# Nanobody variants against a chloramphenicol phosphotransferase-like protein

Target, from the Colletotrichum graminicola species complex: MPFFIYINGFPGVGKLTVAKDVCKLIQGSRVFHNHLVIDPVAAMLDRGSEGYDELRAEFRRHALHVIATRPELEDTAFIFTDSRESSAQGSTGVKDYQRAAEVRGVPFISIILHCKLDENLRRLEGRNRGNESGRSTKLIDGKILRRVRENEEVFRCGGELELELDITDMKPSEAARVIVHHAYTMASKKREVPSPRRSQDLSVL

Starting nanobody, with both chains numbered sequentially: QVQLVESGGALVQPGGSLRLSCAASGFTVSRNYMRWYRQAPGKEREWVAGMLGKTGFISYEDSVKGRFTISRDDARNTVYLQMNSLKPEDTAVYYCNVQGRDSYWGQGTQVTVSS

All structures and binding effects here, however plausible, are computed predictions rather than measurements.

## Variant 1

Q: In the binder's CDR3, Arg101 forms a salt bridge with target Glu164 and contacts His114, Arg156, Val204 and Leu205, while binder Ser103 hydrogen-bonds through its backbone to target Asp166. Is R101L with S103G expected to increase affinity over the starting design?

A: No, a large decrease is expected, and no reliable complex emerges. Losing the salt bridge or loosening the loop with glycine could each be responsible.

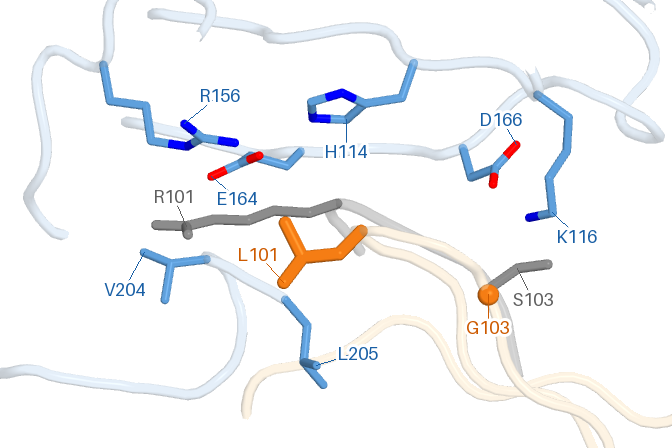
R101L and S103G laid onto the earlier pose near target Glu164 and Asp166, with old side chains gray, new ones orange and target residues blue. In every panel, a dashed line is a polar contact in that particular model; the text goes by what most predictions agree on, which may be fewer bonds.

## Variant 2

Q: Binder Gly26 in CDR1 grazes target Leu202, and binder Ser59 in CDR2 grazes target Arg177. Is G26T with S59D predicted to bind better or worse than the running best?

A: Better, and both replacements carry forward. Asp59 forms a salt bridge with Arg177, Thr26 makes no lasting contact, and binder Arg35 gains a hydrogen bond to the backbone of target Asp169. The charge pair is the likelier cause, though neither replacement is tested alone.

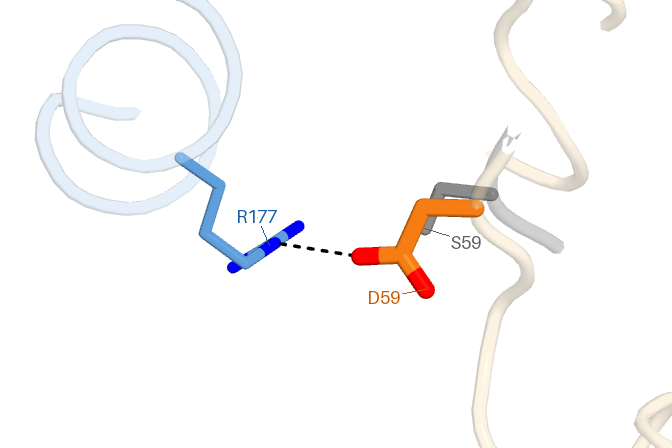
S59D beside target Arg177.

## Variant 3

Q: Binder Leu52 in CDR2 lightly touches target Leu163 and Val178, while binder Arg101 pairs with target Glu164 and rests against Arg156. After L52N and R101M, does the modelled binder hold on more or less avidly?

A: Far less avidly, it seems, with no dependable pose. Methionine, like leucine, cannot pair with Glu164, but placing polar asparagine near hydrophobic residues may also contribute.

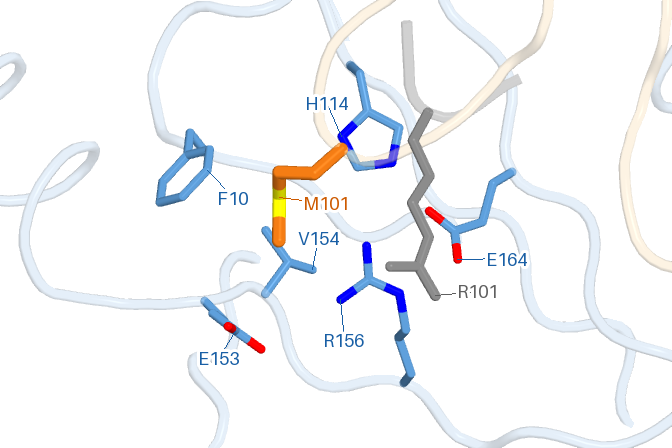
R101M with target residues including His114, Arg156 and Glu164.

## Variant 4

Q: Binder Gly100 in CDR3 shares a backbone-to-backbone hydrogen bond with target Asp166. Does G100K hurt predicted binding?

A: Yes, badly. Lys100 only brushes target Glu164 and Asp166, and the backbone bond disappears. Binder Tyr33 also loses its packing on target Glu174, and binder Arg35 its bond to target Asp169. Despite the nearby acids, the close backbone approach probably leaves no room for lysine.

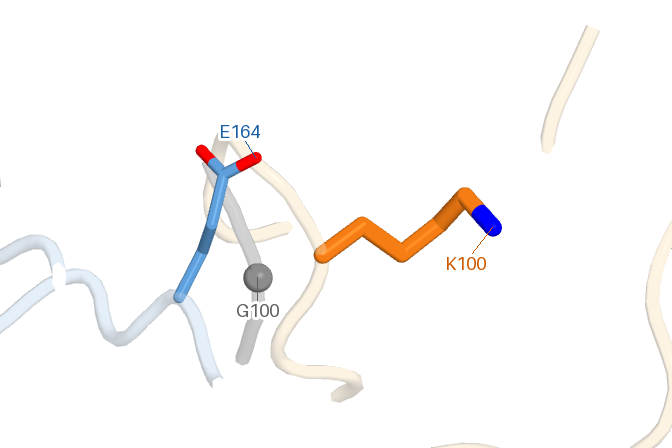
G100K beside target Glu164.

## Variant 5

Q: Binder Lys54 in CDR2 loosely touches target Glu160, Glu162, Leu163, His182, Met186 and Lys189. K54R: keep or toss, on predicted binding?

A: Either, as the prediction hardly moves, so Lys54 stays. Arg54 hydrogen-bonds to the backbone of Glu162 and, through its own backbone, to Lys189. Such bonds may merely replace those these groups make with water.

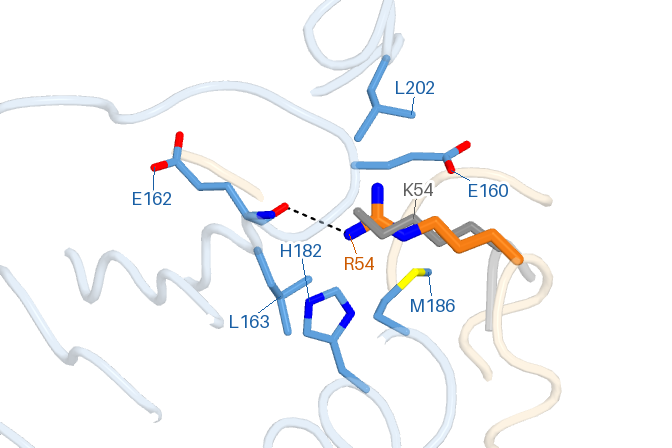
K54R among target residues including Glu162, His182 and Met186.

## Variant 6

Q: Binder Phe57 in CDR2 lies against Arg177, Val178 and His181 of a target helix, and binder Ser103 against target Asp166. Is F57L with S103G expected to increase affinity?

A: No, a large decrease is expected. Leu57 retains Val178 and His181 but loses Arg177, and Gly103 scarcely reaches Asp166. Binder Arg101 loses its Glu164 salt bridge and Arg156 packing; new packing of Arg101 on target His114 and binder Arg35 on target Met170 evidently cannot compensate. Either replacement could be to blame.

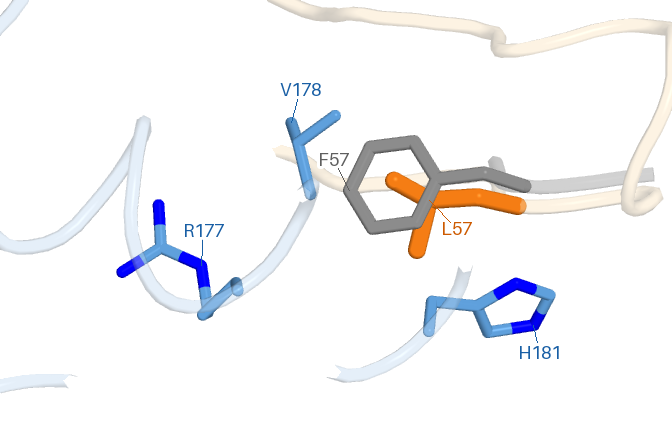
F57L beside target Arg177, Val178 and His181.

## Variant 7

Q: Binder Arg31 in CDR1 makes only glancing contact with target Glu160. Is R31K predicted to bind better or worse than the running best?

A: Neither; it is about the same, and Arg31 stays. Lys31 finds no stable partner. Binder Lys54 gains a bond to the target's Glu160 backbone, while binder Arg35 loses its bond to target Asp169. This peripheral position seems to accept either positive residue.

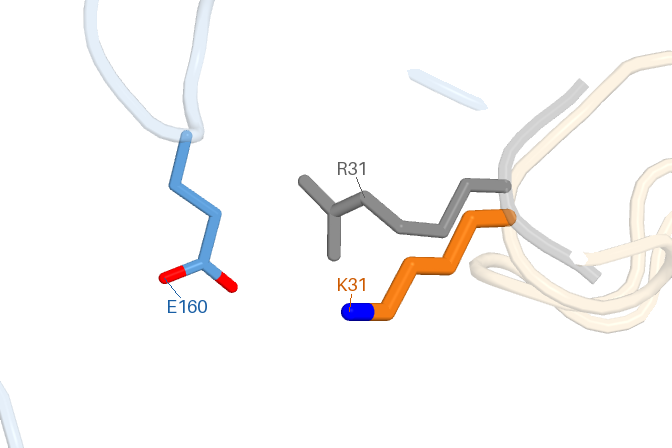
R31K near target Glu160.

## Variant 8

Q: Binder Arg35 in CDR1 forms a salt bridge with target Glu174 and bonds to the Asp169 backbone, while binder Phe57 covers the target helix. After R35A and F57P, does the modelled binder hold on more or less avidly?

A: Much less avidly, it seems, and its placement becomes uncertain. Alanine cannot make arginine's polar contacts, while proline removes the aromatic ring and constrains the backbone. Their effects cannot be separated here.

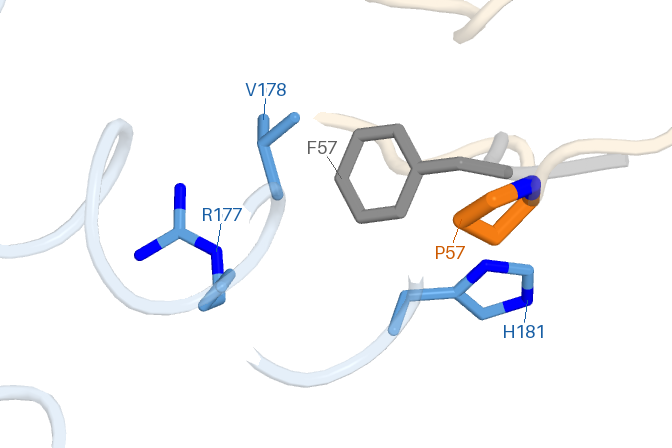
F57P laid onto the earlier pose beside target Arg177, Val178 and His181.

## Variant 9

Q: Binder Tyr33 in CDR1 nestles against target Leu165, Met170, Glu174 and Val178, and hydrogen-bonds to Glu174. Does Y33S hurt predicted binding?

A: Yes, severely, leaving no trustworthy pose. Serine retains a hydroxyl but is probably too short to reach Glu174 or fill this largely hydrophobic patch.

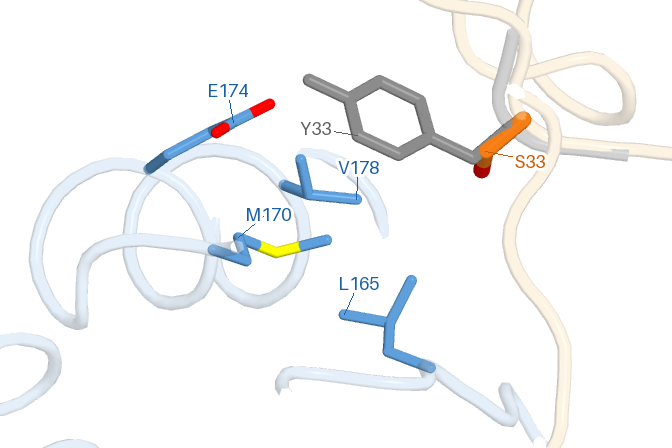
Y33S laid onto the earlier pose among target Leu165, Met170, Glu174 and Val178.

## Variant 10

Q: Binder Lys54 still only skims the target, including His182 and Met186. K54Y: keep or toss, on predicted binding?

A: Keep; predicted binding improves, making this the running best. Tyr54 packs against both residues and hydrogen-bonds to His182. Binder Ser103 gains a bond to target Asp166, while binder Gln99 loses one there and binder Thr55 gives up its bond to target His181 and packing on His182. A ring likely covers this helical surface better than flexible lysine or arginine.

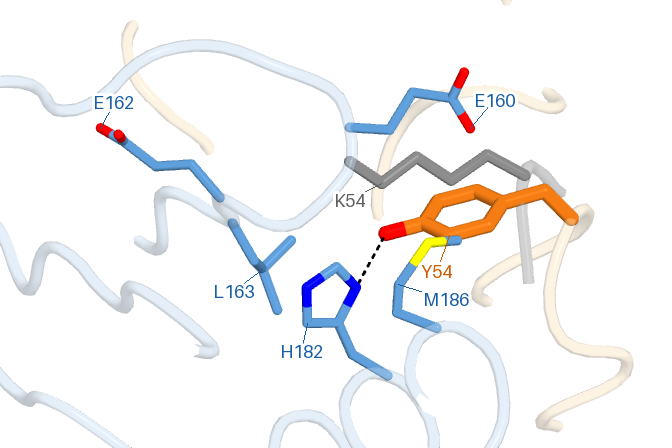
K54Y among target residues including His182 and Met186.

## Variant 11

Q: Binder Arg35 engages target Glu174 and the backbone of Asp169. Is R35H expected to increase affinity?

A: No, a large decrease is expected. His35 loses both interactions and merely grazes target Met170 and Glu174. Shorter and usually neutral, histidine probably lacks the reach and charge needed.

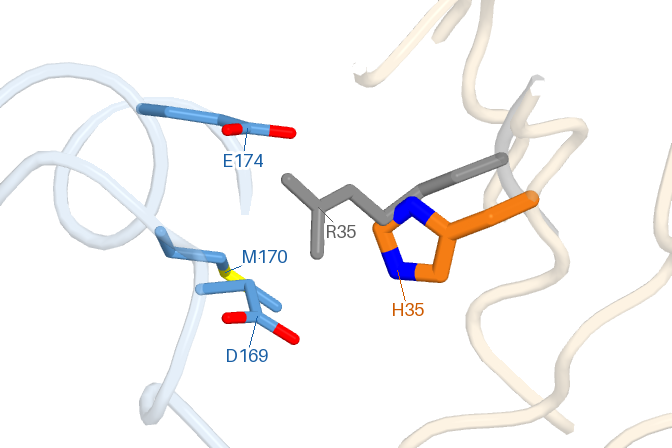
R35H near target Asp169, Met170 and Glu174.

## Variant 12

Q: Binder Gln99 in CDR3 rests on target Met170. Is Q99V predicted to bind better or worse than the running best?

A: Better, so Val99 carries forward. It packs against target Leu165, Asp166 and Met170, and the pose shifts. Binder Asp102 gains a salt bridge with target Lys116 while nearing Asp166, and binder Arg101 gains target His114. Binder Tyr33 and Ser103 lose packing on Leu165 and Asp166, respectively. A compact hydrophobic residue plausibly suits this spot better than a polar amide.

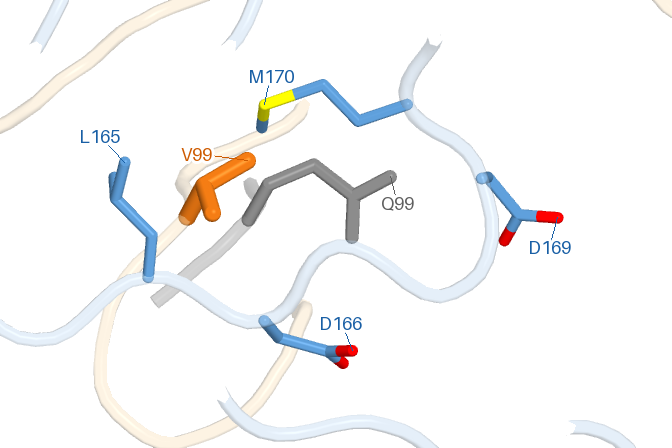
Q99V among target Leu165, Asp166, Asp169 and Met170.

## Variant 13

Q: Binder Ser103 hydrogen-bonds to target Asp166 through both backbone and side chain. After S103K, does the modelled binder hold on more or less avidly?

A: Far less avidly, it seems, with no convincing complex. Although lysine complements aspartate in charge, its length may disrupt the short-range bonds that serine makes.

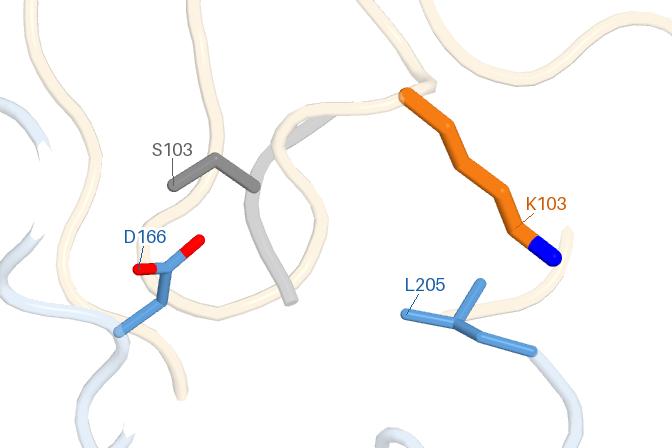
S103K laid onto the earlier pose near target Asp166 and Leu205.

## Variant 14

Q: Binder Asp102 in CDR3 pairs with target Lys116 but sits close to the like-charged Asp166. Does D102G hurt predicted binding?

A: No, it is essentially unchanged, and Asp102 stays. Gly102 just brushes target Asp166 and Leu205. Binder Ser103 trades its Asp166 hydrogen bonds for packing, and binder Arg101 loses target His114. Relief from repulsion may offset the lost interactions.

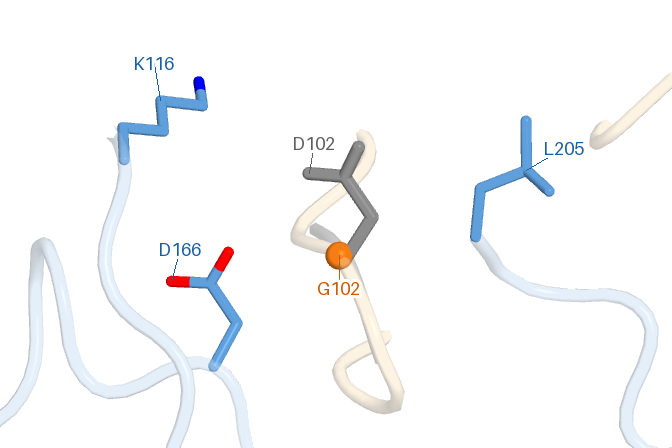
D102G near target Lys116, Asp166 and Leu205.

## Variant 15

Q: Binder Tyr33 contacts target Met170 and Val178 and bonds to Glu174, while binder Ser103 bonds twice to target Asp166. Y33H with S103T: keep or toss, on predicted binding?

A: Toss; predicted binding worsens. Thr103 preserves both bonds, but His33 retains only Val178. The smaller ring's lost contacts are the likelier cause.

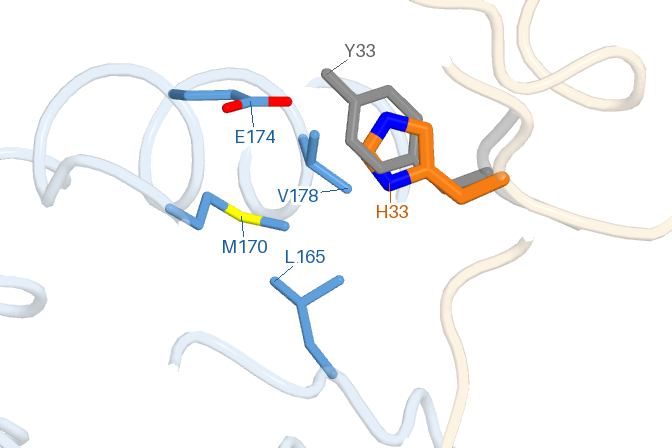
Y33H among target Leu165, Met170, Glu174 and Val178.

## Variant 16

Q: Binder Arg31 now lies near the like-charged target Lys189, and binder Phe57 packs against target Arg177, Val178 and His181. Is R31L with F57H expected to increase affinity?

A: No, a large decrease is expected, and no pose is well supported. Leucine should remove a repulsion, so suspicion falls on the smaller, more polar His57, although this pairing cannot establish that.

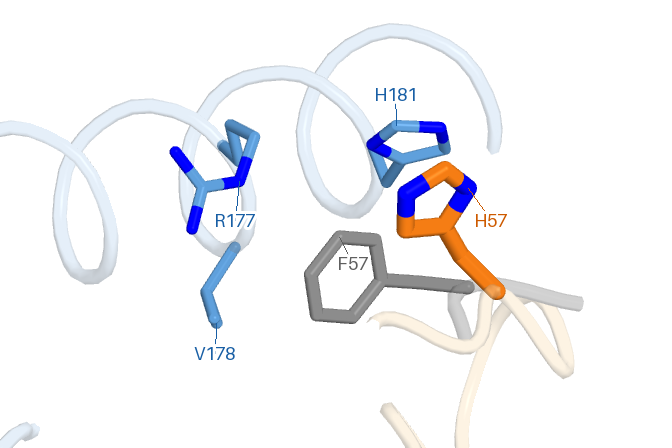
F57H laid onto the earlier pose beside target Arg177, Val178 and His181.

## Variant 17

Q: Binder Ser103 makes two hydrogen bonds to target Asp166. Is S103T alone predicted to bind better or worse than the running best?

A: Neither; it is about the same, and Ser103 stays. Threonine keeps both bonds, apparently with room for its extra methyl group. This points to Y33H as the source of the decline in variant 15.

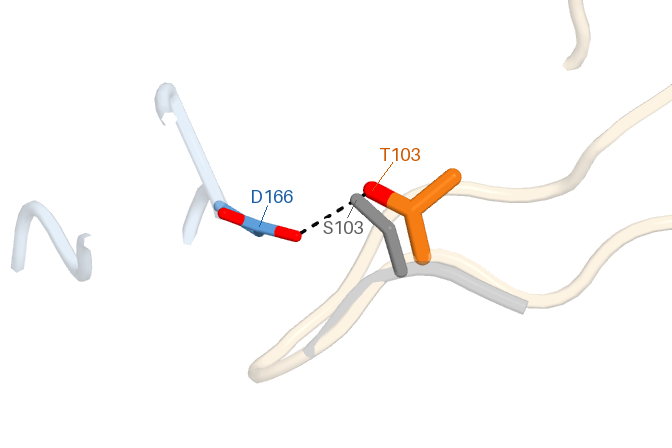
S103T beside target Asp166.

## What the predictions favor

The overall best is variant 12, carrying G26T, K54Y, S59D and Q99V. It is predicted to bind far better than the starting design, with a confidently modelled interface.

Final sequence: QVQLVESGGALVQPGGSLRLSCAASTFTVSRNYMRWYRQAPGKEREWVAGMLGYTGFIDYEDSVKGRFTISRDDARNTVYLQMNSLKPEDTAVYYCNVVGRDSYWGQGTQVTVSS

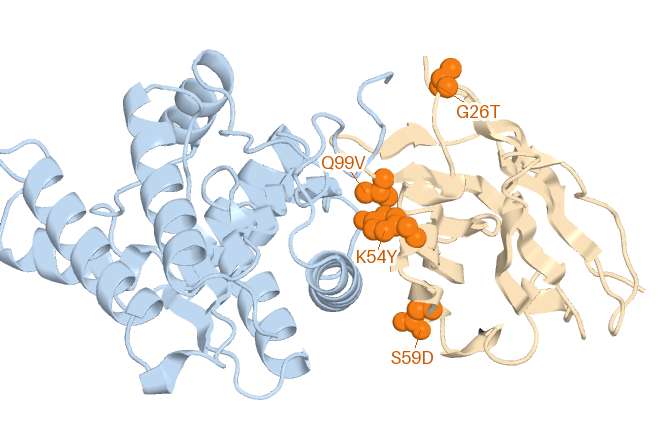
The final complex, with the target pale blue, the binder pale orange and side chains that differ from the start as orange spheres.

Around target Met170, Glu174 and Val178, the predictions favor binder Tyr33 for packing and hydrogen bonding, with the long, positive Arg35 pairing with Glu174. Framework Tyr37 and Trp47 add bonds to the target's Asp169 backbone and Glu174. Further along the target helix, they favor tyrosine at binder position 54 against His182 and Met186. They also support phenylalanine at 57 and aspartate at 59 opposite target Arg177, though those positions change only alongside others.

Along the target strand from Glu164 to Asp166, the predictions favor compact, hydrophobic valine at binder position 99, glycine at 100 and a small hydroxyl side chain at 103. Arginine at 101, paired with Glu164, appears worth retaining, although it is never replaced alone. Binder position 31 tolerates lysine, and 102 tolerates glycine.

The predictions argue against shrinking binder residues 33 or 35, and against placing lysine at 100 or 103 simply because a target acid is nearby. There, a close fit appears to matter more than opposite charge.